Q: The target is the phage antirepressor KilAC domain-containing protein from Pseudomonas, possibly one domain of it, and the binder is a nanobody. Both are numbered sequentially along the chains shown here.
Target sequence: MNRTIDQAAELLRQPPQQFRNRLKALGVLTKDSQLESRYEGSGYLFTRTKHYMNRGLGREVPYHVVMITERGIAYLAERLDIPYKEEAA
Starting nanobody sequence: QVQLQESGGGLVQPGGSLRLSCAASGSSVSLYEFGWYRQPPGKQREWVATIPKDGVITYADSVKGRFAISRDNAKNTVYLQMNDLKPEDTAVYYCNAERGLTSSWGQGTQVTVSS

Predicted starting complex, target first:
């Protein structure tokens, strides 16, 4: 199950903004909350493109959401020293 | 505390090869996620490759297919094999080891690719 950053924060019982800031400090996220390139293709995190309707432009506009895999949750919990036990698949 | 020392840099012609070594002491390389970074002249340090403790090796797009990161537990050393070198690969190369919140860096080794 893939999760957004906020969903991962909830799962790990971390305040969402604090969790994002810690991911930036670790070099997982850029200062603009985009995924650092070293993690693309890692199997831990990835970027998913979503769209919203922009009424001013009259068309859908893409935006990027960072997603965290099941392996990524375990990885980040270990990196941040947060108790977490990954259930077997 | 892990301590890291890079070696193997030098002057090489375009199209040539070098192998960089990152010798670790004070702890086993098997416990760490390792990366190679480089700082080209007048530019910021940039990521090159990562070998996780467990998981998928990743590379920057600019080096895919030319560079290979590896780990030798018996020699307690991490390597970066660099093939088909180009002038834009000229940089000081740094080894990085990460475990939890801890990040350790070597002193760097100069790689110069020039005709």
């Amino acid at each position: 199950m893939n999760r957004t950053i906020d969903q991962a924060a909830e799962l790990l019982r971390q305040p969402p903004q604090q969790f994002r800031n810690r991911l930036k400090a670790l070099g997982v996220l850029t200062k603009d909350s985009q995924l650092e390139s070293r993690y693309e293709g890692s199997g831990y995190l990835f970027t998913r493109t979503k769209h919203y309707m922009n009424r001013g432009l009259g068309r859908e506009v893409p935006y990027h959401v960072v997603m965290i895999t099941e392996r990524g949750i375990a990885y980040l919990a270990e990196r941040l020293d947060i108790p977490y036990k990954e259930e077997a698949a | 505390q892990v301590q890291l020392q890079e070696s193997g840099g030098g002057l090489v012609q375009p199209g040539g090869s070098l192998r960089l070594s990152c010798a670790a002491s004070g702890s086993s390389v098997s416990l760490y996620e390792f990366g190679w970074y480089r700082q080209p002249p007048g530019k910021q340090r940039e990521w090159v490759a990562t070998i996780p403790k467990d998981g998928v090796i990743t590379y920057a797009d600019s080096v895919k297919g030319r560079f290979a990161i590896s780990r030798d537990n018996a020699k307690n050393t991490v390597y970066l094999q660099m093939n088909d070198l180009k002038p834009e690969d000229t940089a000081v190369y740094y080894c990085n080891a990460e475990r939890g919140l801890t990040s350790s860096w070597g002193q760097g080794t100069q790689v110069t690719v020039s005709s």
The structures are computed, not measured, and every effect described here rests on how a structure prediction model scores the interface. The first candidate carries the swap L101I. L101 sits in the binder's CDR3 and rests against the target's L80. What does isoleucine do there?

A: L101I is predicted to improve binding, and it becomes the running best. In the model, the binder's I101 leaves the target's L80 and settles against the target's L26 instead. Both side chains are greasy and equal in size, so the gain probably comes from the branched shape suiting a different greasy neighbor. The contacts alone don't show why L26 should be the better partner.

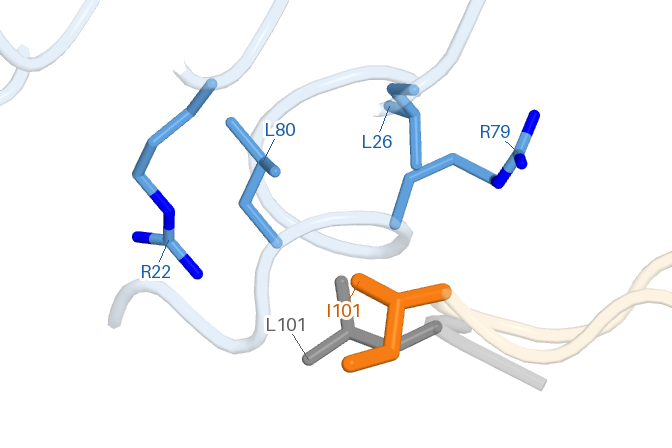
Close-up of L101I, with the old side chain in gray, the new one in orange and the target's R22, L26, R79 and L80 in blue. Each close-up shows one of several predicted models, with close polar atoms joined by dashes; some don't hold up in repeat predictions, and the text doesn't count them.

Q: Next is E98W, also in CDR3. The binder's E98 forms salt bridges with two target arginines, R38 and R79. Tryptophan is large, aromatic and uncharged. How does it fare?

A: Its predicted affinity is far lower, so the running best keeps E98. The model finds no placement of this candidate that it trusts, which leaves no new contacts to interpret. What is certain is that tryptophan cannot form the two salt bridges. Losing a negative charge that faces two positive ones is the likely reason, though the bulk of the new side chain may matter too.

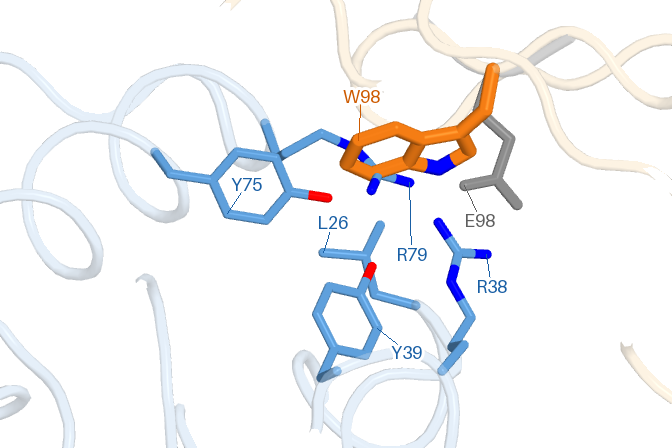
Close-up of E98W, with the variant laid onto the earlier design's pose and the target's L26, R38, Y39, Y75 and R79 drawn.

Q: I57L is a gentler swap, in CDR2. The binder's I57 has no steady contact with the target, and leucine is a greasy side chain of the same size. Does it matter?

A: Hardly: the score is about level with the running best, which stays unchanged. L57 makes no steady contact with the target either. With nothing gained or lost at the interface, and one greasy side chain standing in for another, a neutral result is what one would expect.

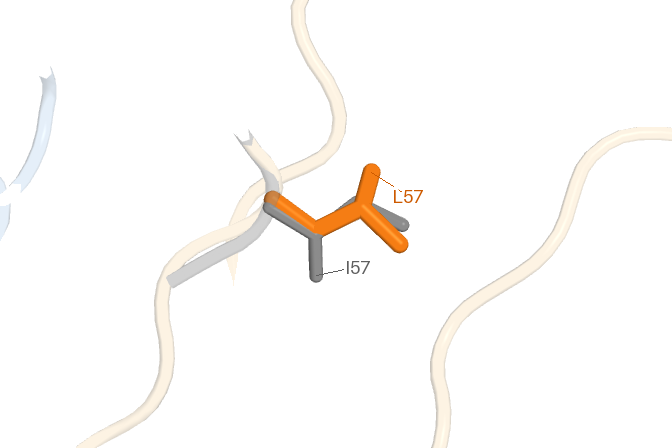
Close-up of I57L, where no target residue is close enough to be drawn.

Q: Back to the binder's position 98 with E98G. Glycine has no side chain beyond a hydrogen, so it brings neither charge nor bulk. What happens to the site facing the target's R38 and R79?

A: This candidate is far inferior by the score, and E98 stays. Again the model offers no trustworthy placement, so the new interface can't be read. Glycine cannot replace the salt bridges to R38 and R79. Because it is tiny, bulk can't be the problem here, which makes the missing negative charge the simplest inference for both this swap and E98W.

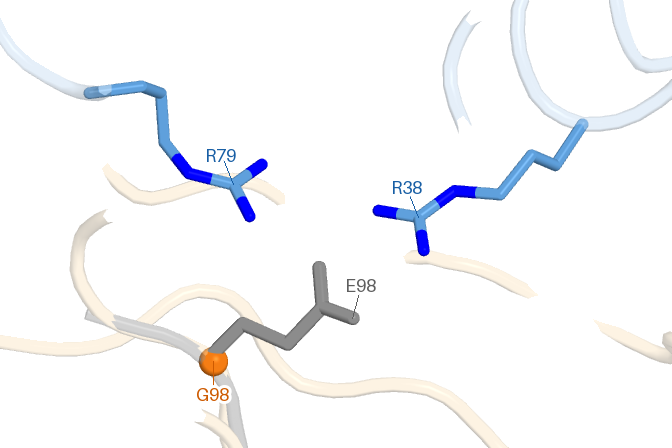
Close-up of E98G, with the variant laid onto the earlier design's pose and the target's R38 and R79 drawn.

Q: The swap T50V is in CDR2. The binder's T50 only brushes the target's R38. Valine is close to threonine in size but has no hydroxyl group. Is so light a contact sensitive to that?

A: It appears to be, since V50 is predicted to impair binding badly, and T50 is retained. The model reaches no reliable arrangement for the pair, so there are no contacts to compare. Valine differs from threonine mainly in polarity, so a greasy side chain may be unwelcome beside the charged R38. Such a faint original contact doesn't explain so large a drop.

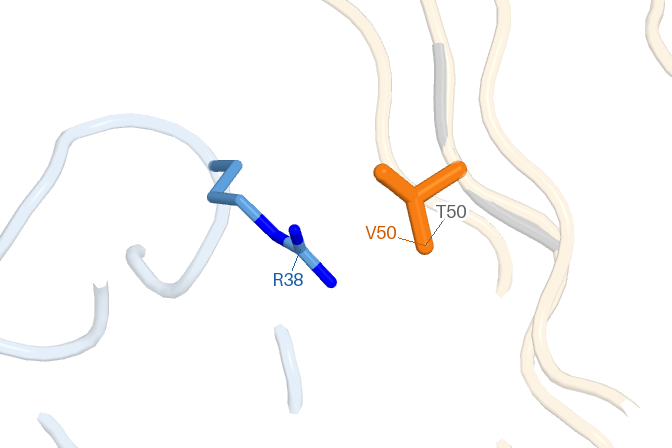
Close-up of T50V, with the variant laid onto the earlier design's pose and the target's R38 drawn.

Q: G100D is in CDR3. The binder's G100 uses its backbone to hydrogen-bond with the target's R79. Aspartate adds a negatively charged side chain, with the target's positive R79 and negative E78 both nearby. Which neighbor wins?

A: The result is far worse by the score, so G100 remains. No dependable pose emerges, and the fate of the backbone hydrogen bond is unknown. One plausible reading is that the new negative charge is repelled by the target's own acidic residues in this area, E78 among them, despite the presence of R79.

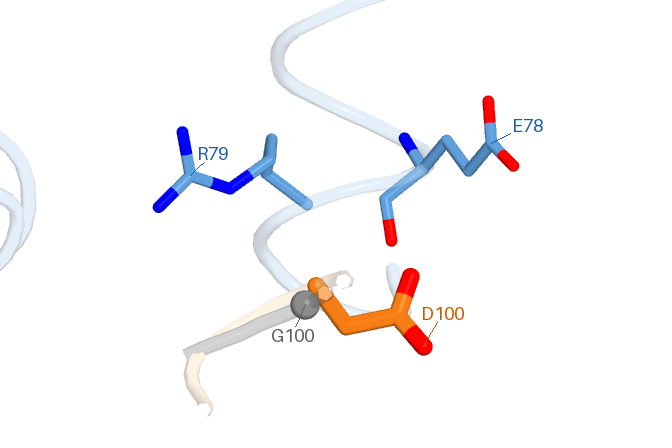
Close-up of G100D, with the variant laid onto the earlier design's pose and the target's E78 and R79 drawn.

Q: T50L returns to the binder's position 50, beside the target's R38. Leucine is greasy like valine, but larger. Does the extra reach help?

A: No, predicted affinity is much lower, and the running best still has T50. This time there is a pose to examine. L50 only grazes the target's R38 and Y39, while the binder's E33 loses its salt bridge with R38. Some contacts do appear in CDR2: P52 rests on Y44, V56 rests on S42, and D54 swaps its backbone hydrogen bond to Y44 for one from its side chain. They evidently don't compensate. As with valine, a greasy side chain seems a poor neighbor for R38.

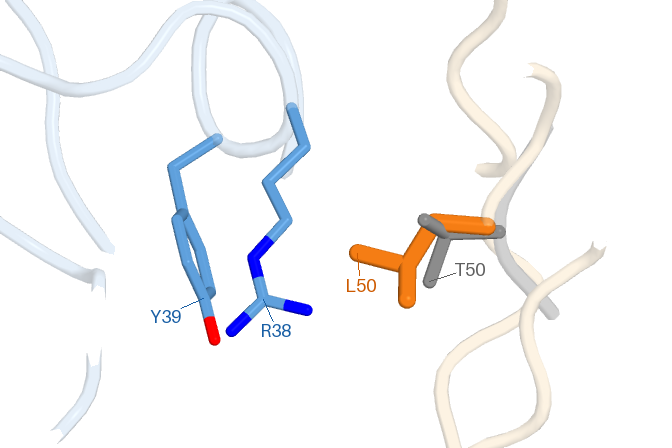
Close-up of T50L, with the target's R38 and Y39 drawn.

Q: P52F is also in CDR2. The binder's P52 makes only slight contact with the target's Y44. Phenylalanine is a larger, flat aromatic side chain. What does it find?

A: P52F is far superior by the score and becomes the new running best, joining I101. F52 packs against four target residues: Y39, S42, Y44 and Y75. Three of those are tyrosines, so a broad aromatic side chain plausibly suits this patch. The neighbors shift as well. The binder's D54 gains a salt bridge with the target's R71 and now bonds to Y44 through its side chain instead of its backbone, and V56 packs on S42. These changes arrive with the single swap, so their separate shares can't be told apart.

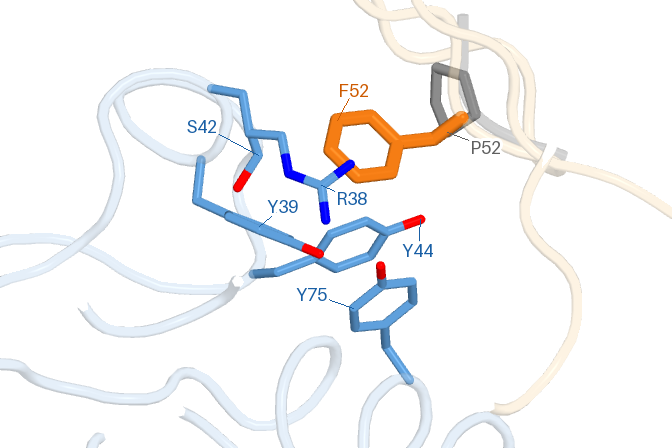
Close-up of P52F, with the target's R38, Y39, S42, Y44 and Y75 drawn.

Q: With F52 in place, E98P tests the binder's position 98 once more. Proline is compact, rigid and uncharged, while E98 still bridges the target's R38 and R79. Can it serve instead?

A: Not well: it is predicted to impair binding, though the drop is smaller than for tryptophan or glycine, and E98 is kept. P98 still packs on the target's R79, but both salt bridges are gone. That fits the earlier inference that a negative charge is wanted between these arginines. The surviving contact may soften the loss, although the earlier swaps were judged before F52 was present.

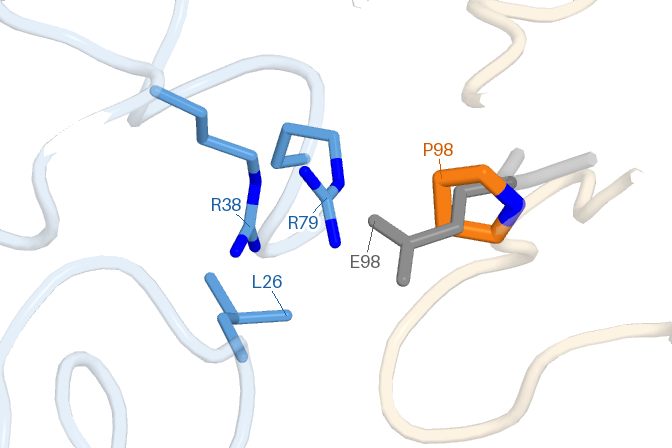
Close-up of E98P, with the target's L26, R38 and R79 drawn.

Q: F52G strips the side chain from the binder's position 52, where F52 covers the target's Y39, S42, Y44 and Y75. How much depends on that ring?

A: A great deal, by this prediction: the candidate is far inferior, and F52 stays. G52 has no steady contact with the target, so all four packing partners are lost. The natural inference is that glycine is simply too small to fill the space.

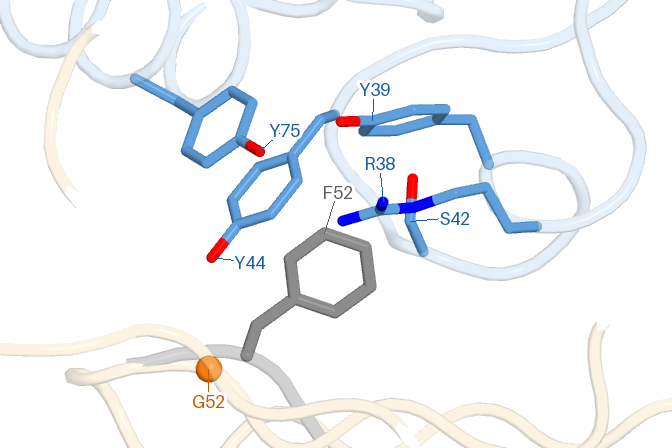
Close-up of F52G, with the target's R38, Y39, S42, Y44 and Y75 drawn.

Q: E33D is in CDR1. In the running best, the binder's E33 forms salt bridges with the target's R38 and R79, and it both hydrogen-bonds to and packs on Y75. Aspartate keeps the charge on a shorter side chain. Is that enough?

A: Apparently so, as the score is essentially unchanged, and E33 is retained for want of a gain. D33 keeps the salt bridge with R79 and the hydrogen bond to Y75, but gives up the bridge to R38 and the packing on Y75. Keeping the negative charge probably accounts for most of the tolerance.

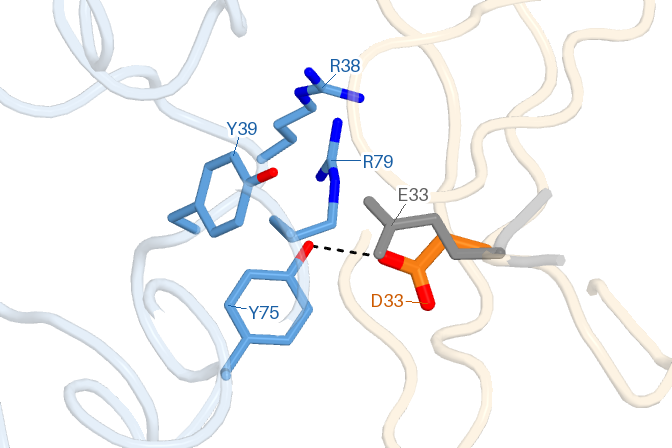
Close-up of E33D, with the target's R38, Y39, Y75 and R79 drawn.

Q: F52H puts a smaller, more polar aromatic ring at the binder's position 52. Does being aromatic suffice among the target's tyrosines?

A: Only in part. Predicted affinity is lower, and F52 holds its place. H52 still packs on Y44 but no longer on Y39, S42 or Y75. The decline is milder than with glycine, which suggests that a ring keeps some value here, while a smaller and more polar one covers less of the patch.

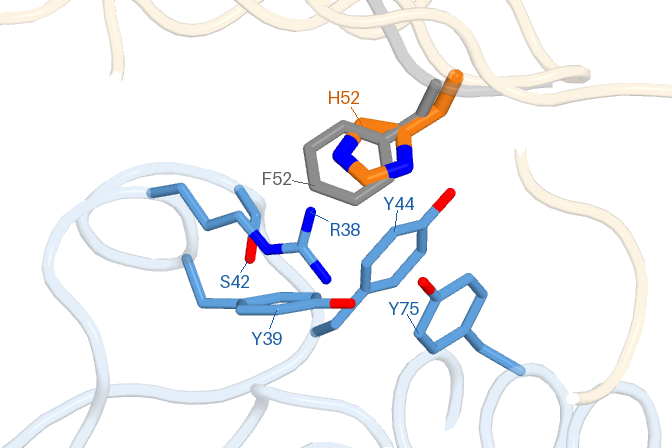
Close-up of F52H, with the target's R38, Y39, S42, Y44 and Y75 drawn.

Q: G100K gives the binder's position 100 a long, positively charged side chain, the opposite charge to aspartate. G100's backbone bond to the target's R79 is at stake again. What changes?

A: Very little by the score, and G100 remains in the running best. K100 preserves the backbone hydrogen bond to R79 and adds a salt bridge with the target's D81. That extra bridge brings no predicted gain, and the contacts don't say why. Still, a positive charge being tolerated where a negative one was not fits the idea of an acidic neighborhood.

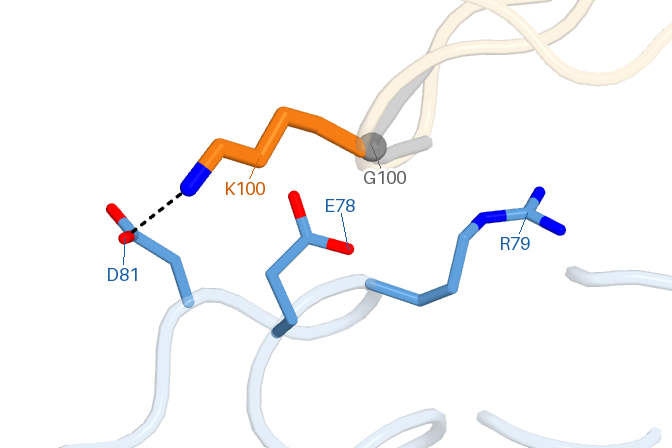
Close-up of G100K, with the target's E78, R79 and D81 drawn.

Q: E33P removes the charge from the binder's position 33, which aspartate had kept. Proline is also rigid. Can packing alone hold this spot against R38, Y75 and R79 of the target?

A: It seems not, because this swap is predicted to impair binding severely, and E33 stays. P33 packs on Y75 and R79, but the salt bridges and the hydrogen bond to Y75 vanish. The damage spreads into CDR3: G100 loses its backbone bond to R79, and I101 loses its contact with L26. Set beside the neutral aspartate swap, this points to the negative charge as the feature that matters.

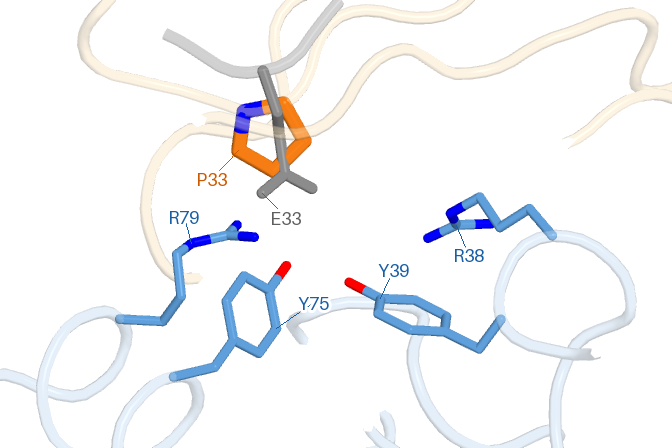
Close-up of E33P, with the target's R38, Y39, Y75 and R79 drawn.

Q: F52L keeps the binder's position 52 greasy but replaces the flat ring with a smaller, branched side chain. Is greasiness what the tyrosine patch asks for?

A: Not by itself, since the candidate is far inferior by the score and F52 is kept. L52 packs on Y44 alone, having lost Y39, S42 and Y75. Histidine also keeps only Y44 yet falls less far, so an aromatic ring probably contributes something beyond greasiness.

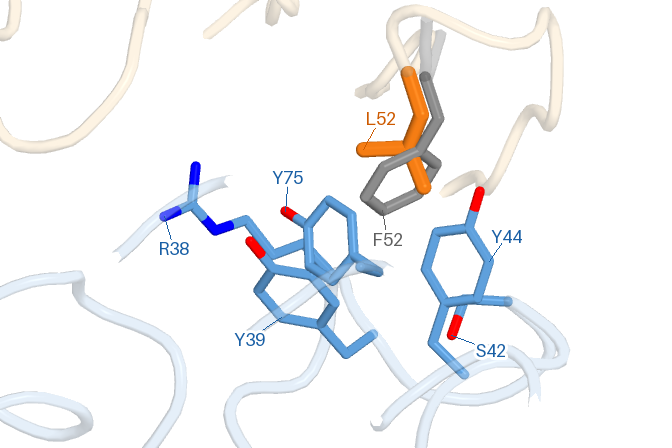
Close-up of F52L, with the target's R38, Y39, S42, Y44 and Y75 drawn.

Q: T50Q brings a longer, polar, uncharged side chain to the binder's position 50, beside the target's R38. How does it compare with the greasy swaps there?

A: It is on a par with the running best, so T50 is left in place. Q50 hydrogen-bonds to R38 and packs on it, where T50 only brushes past. The firmer contact earns no predicted gain, but the polar side chain is accepted where valine and leucine were not. That comparison carries some doubt, as those two were tried before F52 was in place.

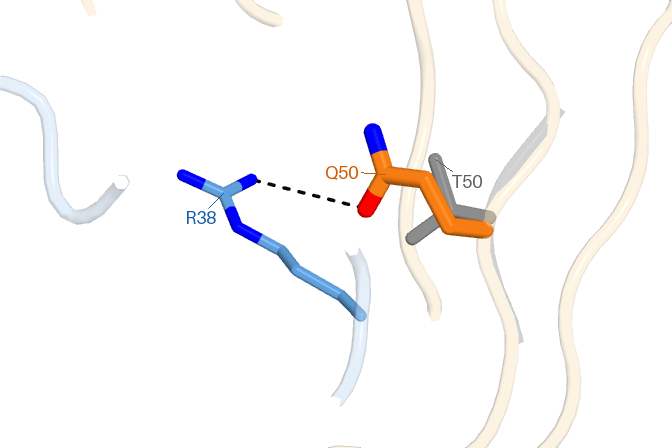
Close-up of T50Q, with the target's R38 drawn.

Q: Which design stands as the best overall?

A: It is the one with two swaps from the start, L101I and P52F, and its predicted affinity is far higher than that of the starting nanobody. The model is confident in its interface, but whether it truly binds is unknown.
Final nanobody sequence: QVQLQESGGGLVQPGGSLRLSCAASGSSVSLYEFGWYRQPPGKQREWVATIFKDGVITYADSVKGRFAISRDNAKNTVYLQMNDLKPEDTAVYYCNAERGITSSWGQGTQVTVSS

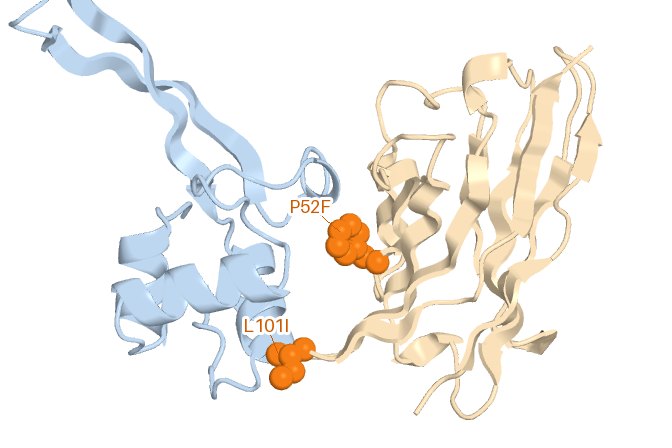
The whole final complex, with the target in pale blue, the binder in pale orange and the side chains that differ from the start as orange spheres.

Q: What, then, does this target want from a binder?

A: The predictions favor three features. First, negative charge facing the target's R38 and R79. At the binder's position 33, glutamate and aspartate score alike while proline fails; at 98, every uncharged replacement scores worse, though aspartate is untested there.

Second, a large, greasy aromatic side chain at position 52, spread over Y39, S42, Y44 and Y75. Phenylalanine is superior to proline, glycine, histidine and leucine.

Third, a small greasy side chain at position 101, where isoleucine near L26 is predicted to beat leucine near L80, the only comparison made.

Around these, position 50 tolerates threonine or glutamine beside R38, but valine and leucine are best avoided. Position 100 accepts glycine or lysine, and a negative charge there looks costly. Position 57 seems indifferent to the one swap tried. The binder's W47, K53, D54, V56 and T58 also touch the target in the final model, but none was changed directly, so their importance remains open.